# Tuning a minibinder against an Aspergillus cyanovirin-N domain protein

The target is a cyanovirin-N domain-containing protein from Aspergillus, and the sequence used may be just one domain of it. Its site spans several strands and the adjoining loops, offering backbone hydrogen bonds alongside nonpolar and charged side chains.

Target sequence: MTNVANPWASTYKPSSRSLISQNVYREHPKKKYSKSIRMSLRGFHTSSDTIVLKDKHILSSRCKRPDGTWSFSEIDLNNCLGNNNGKFVWGGDSFADSASQVHLALEGGEGKPMLHAQLNDRHGSVQSASVNLGECIQNEAGGLEYMHC

Starting minibinder, 66 residues: DDYRLVRMIIIQDKDGKPTAVKLTDVETGETLRLISMDSEDMGLTNQEQVRNWIMKEYGLEPAEGQ

Predicted starting complex, target first:
């Protein structure tokens, strides 16, 4: 019996006015690249739900404790992510100071928590960047923690 | 040439501010992405602005009249 949260599940409670646009669009397949699979750690998202981004740099989620109860937790990504010449870098800081269009997307069948942004590079241009927050953010007994990776 | 059909659902809070977008595969009904954003920080204050931004960000085109 697996103890895996479904990150698509959400306790989000829309207000009395939830608007749903049902327009249909074409999406062309993106070019795929081979990529090393990060071993063993599945990240906070496999034991969390209600995963949202606040204020560009605050990751918030409801995290499951070992006893099966839930706890809301936040972590400031500015304390563990930086911008190295237009690319996210773990172990840096203050990425949001030079970021725009910051958003969090749960992607793929596992709902991988991908942080996306436009990051300034050293030449005054912006670079599209993304990072899987599950790489180094773990749910430690109901709390979000940066695990130096 | 090769594409799939995607439905966009824009989620708002009680004051009508967009807070999230869900993209689903029309054929299978599967959720492809759930996107959380601070729409005010991005200058996106209504559904049309959110829709246009998502179309640009994810390479979506209206699927009217193949």
């Amino acid at each position: 019996m697996t103890n895996v949260a479904n990150p698509w599940a959400s306790t989000y409670k829309p207000s009395s006015r939830s608007l749903i646009s049902q327009n249909v669009y074409r999406e062309h397949p993106k070019k795929k690249y081979s990529k090393s699979i990060r071993m063993s750690l599945r990240g906070f998202h496999t034991s969390s739900d209600t995963i949202v981004l606040k204020d560009k740099h605050i990751l918030s989620s409801r995290c499951k404790r070992p006893d099966g109860t839930w706890s809301f937790s936040e972590i400031d990504l500015n304390n563990c992510l930086g911008n190295n010449n237009g690319k996210f870098v773990w172990g840096g800081d203050s990425f949001a100071d030079s970021a725009s269009q910051v958003h969090l997307a749960l992607e793929g069948g596992e709902g991988k928590p991908m942080l996306h942004a436009q990051l300034n590079d050293r030449h005054g241009s912006v670079q599209s960047a993304s990072v899987n927050l599950g790489e180094c953010i773990q749910n430690e007994a109901g709390g979000l923690e940066y695990m130096h990776c | 040439d090769d594409y799939r059909l995607v439905r966009m659902i824009i989620i708002q809070d009680k004051d009508g501010k967009p807070t999230a977008v869900k993209l689903t595969d029309v054929e299978t009904g599967e959720t492809l992405r759930l996107i959380s954003m601070d729409s005010e920080d991005m200058g996106l204050t209504n559904q049309e602005q959110v829709r246009n931004w998502i179309m640009k960000e994810y390479g979506l085109e209206p699927a009217e009249g193949q």

All structures and binding effects here are computed predictions, not laboratory measurements. The starting design has no reliably predicted position on the target. Each mutant is built on the running best and compared with it, and only improvements carry forward.

## I10F, L34F and Q47D

What happens with phenylalanines in the binder's first and third strands and an aspartate in its helix? Predicted binding is far stronger, and this mutant becomes the running best.

The binder now takes a defined position. Its F34 lies against target L106, and their backbones hydrogen-bond. Binder F10 only grazes target L19 and N23, while D47 has no lasting contact. This mutant alone cannot show which mutation matters most.

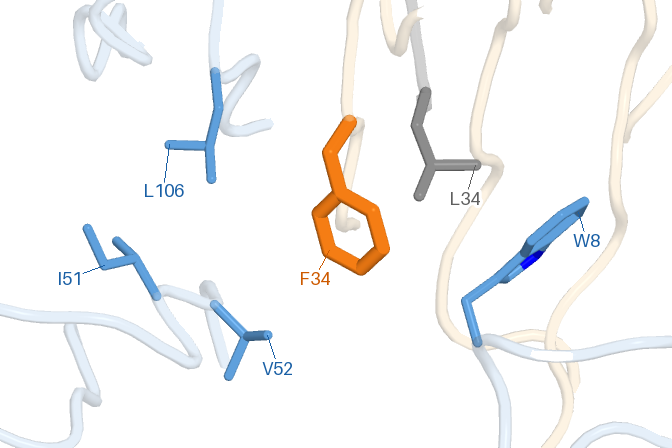
L34F is shown with target W8, I51, V52 and L106, with the old side chain gray, the new one orange and target residues blue. Dashes in these pictures mark polar contacts in a single prediction; a bond that most other predictions lack is treated as absent in the text.

## P18M

How does methionine fare in place of a loop proline? The modelled interaction gets much weaker.

Neither residue holds a contact with the target. Elsewhere, binder R51 gains a hydrogen bond to target Y25, but binder I9 leaves target W8, and binder D38 leaves target D55 and K56. Proline restricts the backbone, so it may help shape the binder.

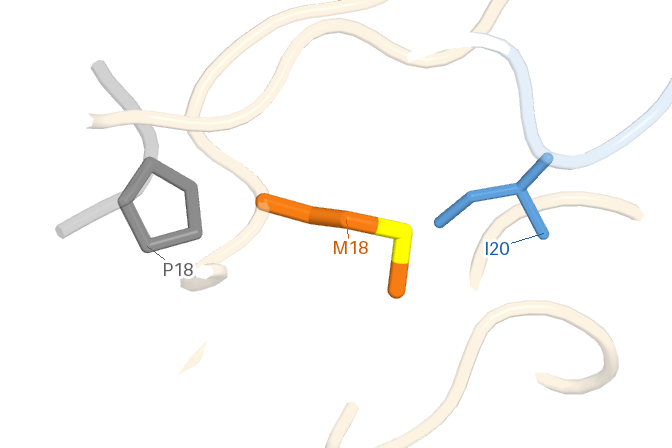
P18M appears with target I20.

## V6I, I11L and A20F

What do three nonpolar substitutions in the first two strands do? They are expected to reduce affinity greatly.

Beforehand, binder V6 shares a backbone hydrogen bond with target Y25, while I11 and A20 have no regular target partner. Afterward, the binder cannot be placed reliably, so contacts cannot single out a cause.

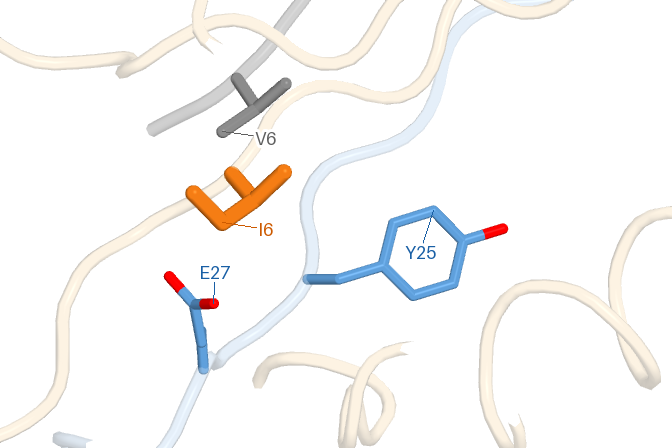
V6I is drawn with target Y25 and E27.

## Q12I

Does isoleucine, a common strand residue, suit this first-strand position? Predicted binding is weaker.

Neither side chain steadily engages the target, yet the binder shifts, separating its I9 from target W8 and its D38 from target D55 and K56. The effect appears indirect.

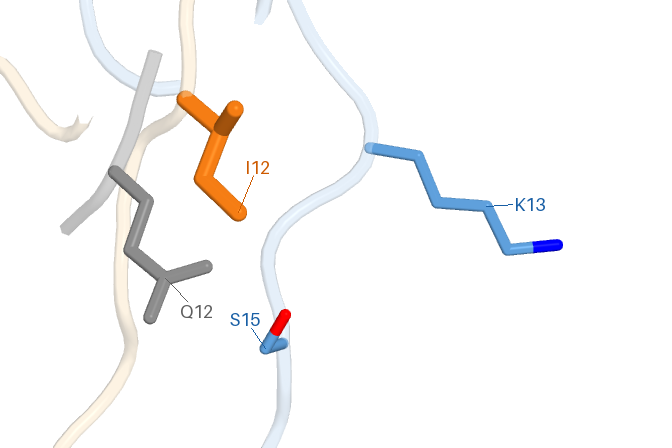
Q12I is shown with target K13 and S15.

## W53F

What follows from a smaller aromatic ring in the helix? The mutation is expected to reduce affinity.

Binder W53 rests on target H103 and hydrogen-bonds to target Q101. Phenylalanine touches both but lacks tryptophan's ring NH, and the missing hydrogen bond may explain the result. Binder I9 also loses target W8.

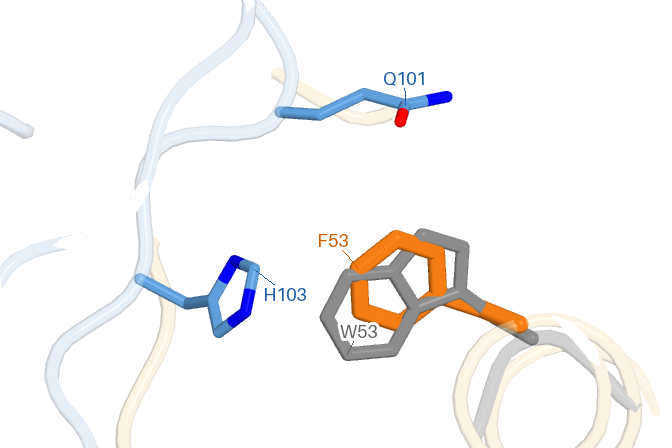
W53F appears with target Q101 and H103.

## A20F

What does this second-strand phenylalanine do on its own? Predicted binding becomes much weaker.

Unlike alanine, F20 reaches target Y12 and V52, and other contacts appear, including a salt bridge from binder R4 to target E27. However, binder S36 loses its hydrogen bond to the target L53 backbone, and binder I9 and D38 stop packing against target W8 and D55, respectively. The bulky ring may gain contacts at the expense of more useful ones.

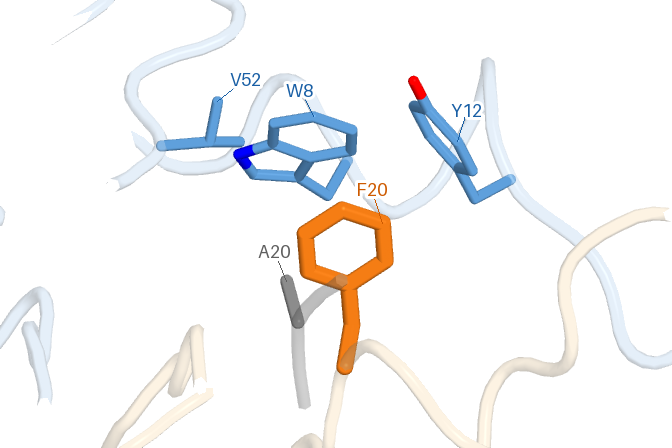
A20F is drawn with target W8, Y12 and V52.

## F10I, Q12I and W53F

What if binder position 10 returns to isoleucine alongside Q12I and W53F? The modelled interaction weakens sharply.

In the running best, F10 brushes target L19 and N23, and W53 engages target Q101 and H103. The mutant has no dependable placement. Since Q12I and W53F are each unfavorable alone, the contribution of F10I is unclear.

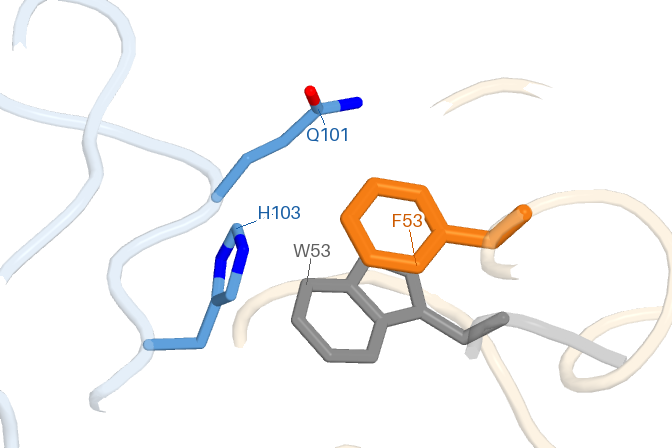
W53F is shown with target Q101 and H103.

## I11L

Does moving a side-chain branch in the first strand matter? It is expected to reduce affinity.

Binder I11 has no persistent contact, whereas leucine skims target K13 and P14. Binder Q12 gains target S15, and binder F34 replaces I9 against target W8. These exchanges offer no clear explanation, though isoleucine generally favors strands more than leucine does.

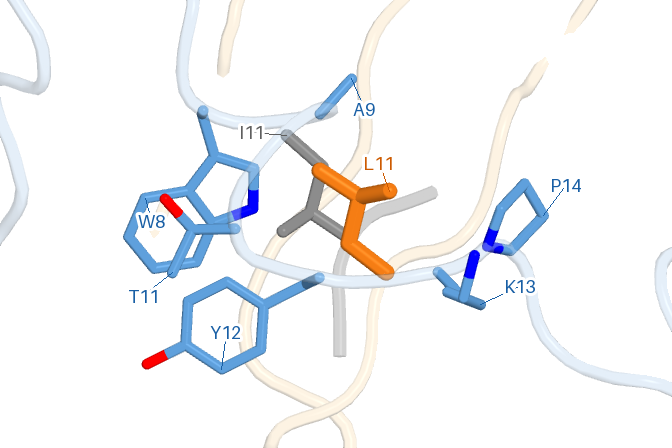
I11L appears with target residues including W8, Y12, K13 and P14.

## P62V

How does valine compare with proline in the binder's tail? Predicted binding is far weaker.

Proline's light touch on target V24 and Y25 disappears, and the binder moves. Its L32 loses a backbone hydrogen bond with target G108, and its I9 leaves target W8. Proline's rigidity may matter more than its direct contact.

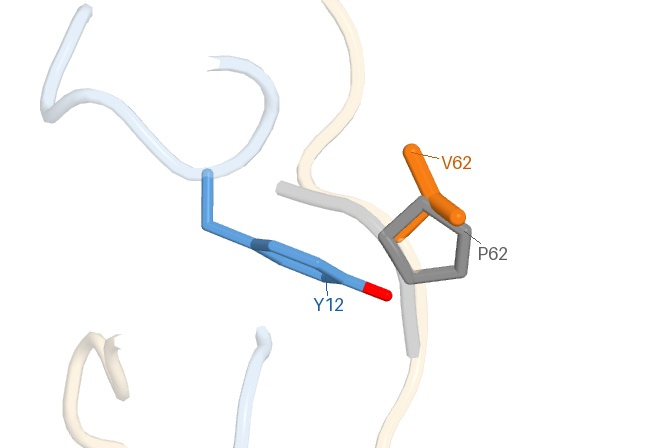
P62V is shown with target Y12, the old binder overlaid on the new pose.

## V6I, A20F and F34L

What comes of combining V6I and A20F with the original leucine at binder position 34? The modelled interaction gets far weaker.

Binder V6 and F34 previously pair with the backbones of target Y25 and L106, but now no trustworthy arrangement emerges. A20F is already costly alone, and the shares of the other two cannot be separated here.

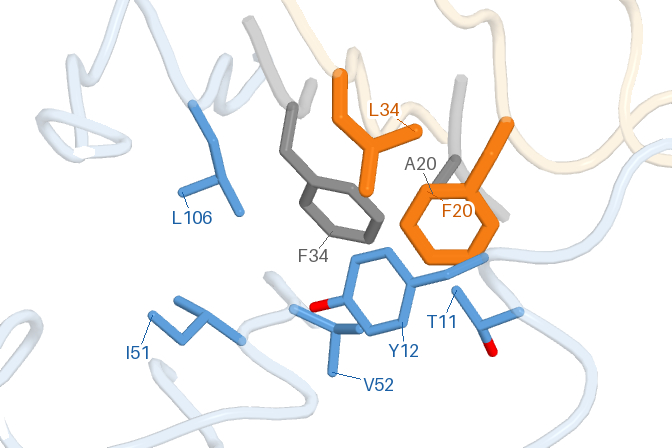
F34L and A20F are drawn with target T11, Y12, I51, V52 and L106.

## E61D

What is the effect of shortening an acidic side chain in the tail? Predicted binding weakens.

Both residues share a backbone hydrogen bond with target R26. Aspartate adds a hydrogen bond to target H28, while binder I9 loses target W8. The local contacts do not account for the decline.

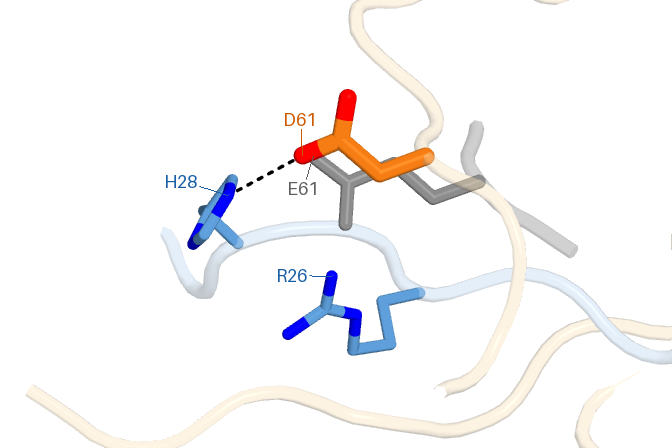
E61D appears with target R26 and H28.

## D41E

And what about lengthening an acidic residue in another loop? This is expected to reduce affinity.

Either side chain lies against target K56 and forms a salt bridge with it. Binder D2 and R4 gain contacts with target H28 and E27, but binder D38 loses its hydrogen bond to the K56 backbone. The extra length may disturb the loop's fit.

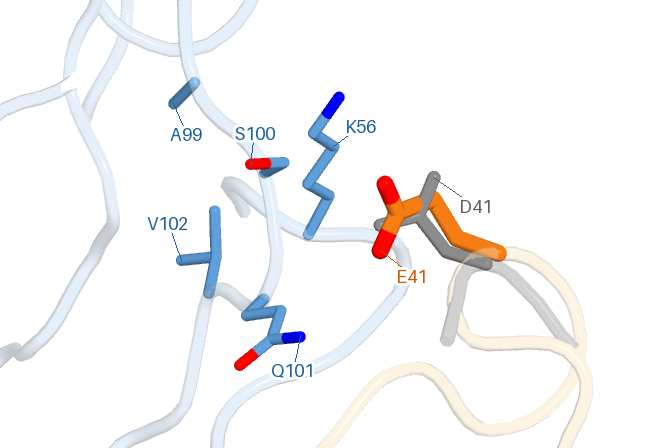
D41E is shown with target K56, A99, S100, Q101 and V102.

## D2F

How does an aromatic ring fare near the binder's N terminus? The modelled interaction gets weaker.

Like aspartate, phenylalanine only grazes target H28 and P29, so its larger nonpolar surface seems to go unused. Binder I11 gains target Y12, while binder I9 loses target W8 and binder D38 loses target D55 and K56.

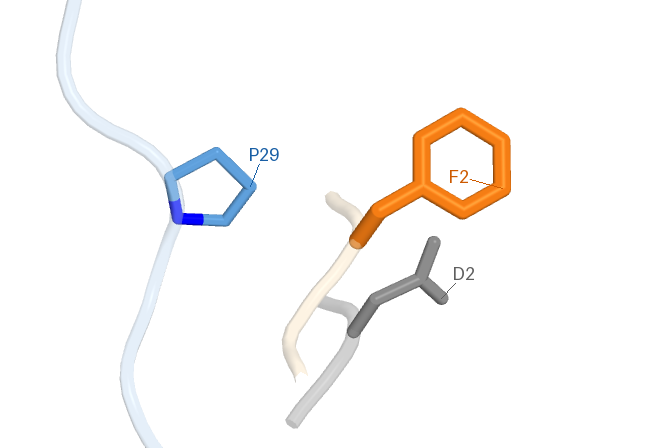
D2F is drawn with target P29.

## R33L, F34L and E64D

What do two third-strand leucines and a shorter acid in the tail produce? Predicted binding is much weaker.

In the running best, R33 forms a salt bridge with target E27, F34 engages target L106, and E64 brushes target S21. The mutant cannot be positioned with confidence. Leucine cannot form that salt bridge, a plausible cost, but R33L is not tested alone.

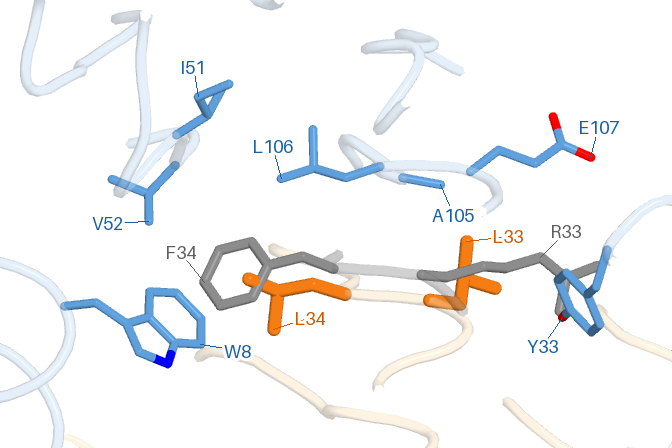
F34L and R33L appear with target residues including W8, V52, A105, L106 and E107.

## D47N

What happens when a helix aspartate becomes its neutral amide? The mutation is expected to enhance affinity, and it joins the running best.

Neither residue keeps a target contact. The binder shifts, losing the packing of its I9 against target W8 and the backbone hydrogen bonds from its L32 and A63 to target G108 and V24. These losses do not explain the gain, but they suggest that the W8 contact, lost in many earlier mutants, is dispensable.

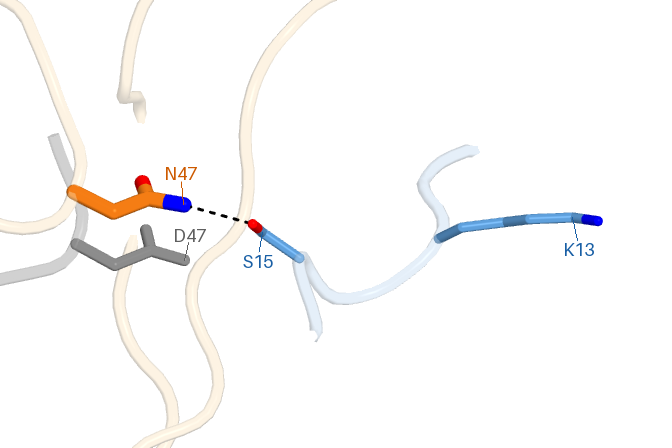
D47N is shown with target K13 and S15.

## I9T

Does a polar threonine suit the first strand? The modelled interaction gets stronger, making this mutant the running best.

By now binder I9 has no stable target contact, and threonine makes none either, though the binder shifts again. Threonine keeps a strand-friendly branched shape with less nonpolar surface, but the contacts leave the improvement unexplained.

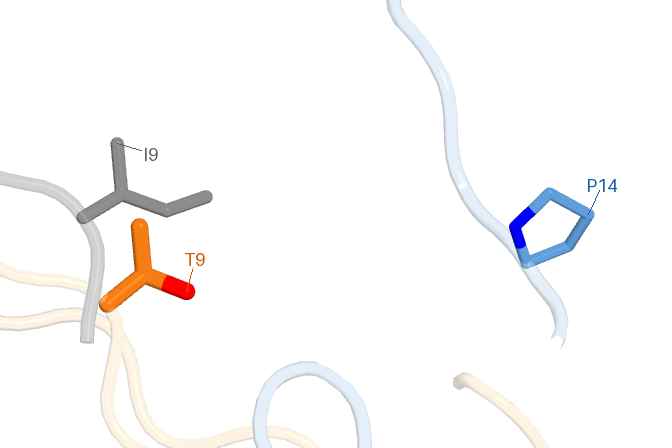
I9T is drawn with target P14.

## F34L

What does restoring the third-strand leucine do by itself? It is expected to reduce affinity greatly.

Leucine keeps both the backbone hydrogen bond and the packing with target L106. However, binder M37 no longer rests on target H103, nor binder D38 on target K56. The larger ring may seat this strand and the following loop, which suggests that L34F contributes to the first mutant's gain.

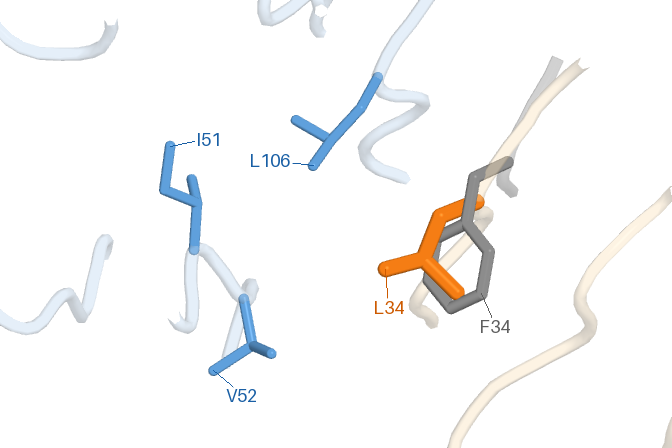
F34L appears with target I51, V52 and L106.

## Y3N

How does asparagine compare with tyrosine in the N-terminal loop? Predicted binding is far weaker.

Binder Y3 lies against target R26 and H28, both good partners for an aromatic ring. With the small, polar asparagine, no reliable complex is predicted, suggesting that the ring anchors this end.

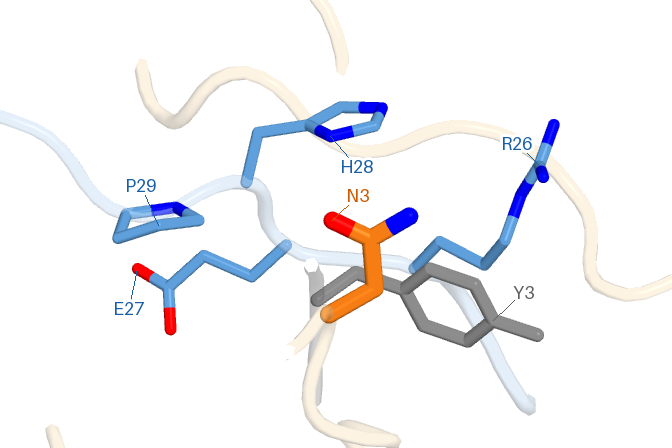
Y3N is shown with target R26, E27, H28 and P29, the mutant overlaid on the earlier design's pose.

## What this target wants from a binder

The overall best is the I9T mutant, which also carries I10F, L34F and Q47N relative to the start. Its predicted binding is far stronger than the starting design's, and its interface is modelled with confidence.

Final sequence: DDYRLVRMTFIQDKDGKPTAVKLTDVETGETLRFISMDSEDMGLTNNEQVRNWIMKEYGLEPAEGQ

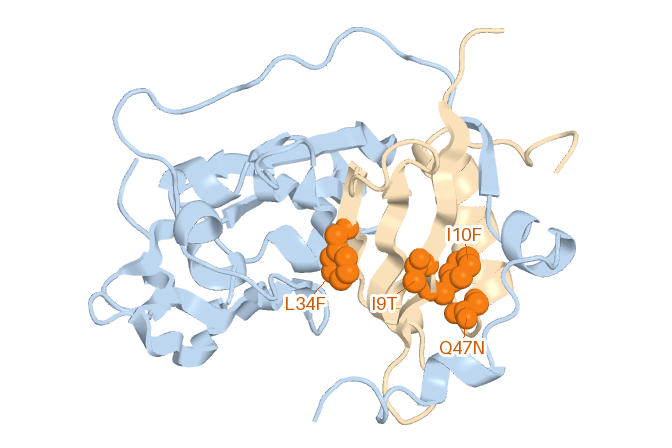
The whole final complex has the target in pale blue, the binder in pale orange and side chains that differ from the start as orange spheres.

The predictions favor backbone pairing along two stretches of the target. Binder R4, V6 and M8 pair with target E27, Y25 and N23, while binder E61 and A63 pair with target R26 and V24. On the second stretch, binder F34 and S36 pair with target L106 and L104.

They also favor aromatic binder side chains: Y3 against target R26 and H28, F34 against target L106, and W53 against target H103 with a hydrogen bond to Q101. Complementary charges accompany these, with binder R4 and R33 meeting target E27, binder E61 and E64 meeting target R26, and the short binder D41 meeting target K56.

Away from direct contacts, the predictions prefer binder T9 and N47. They disfavor shrinking the three aromatic residues, placing a bulky ring at binder position 20, or giving up the prolines at 18 and 62, and they give no assurance that added contacts make a better design.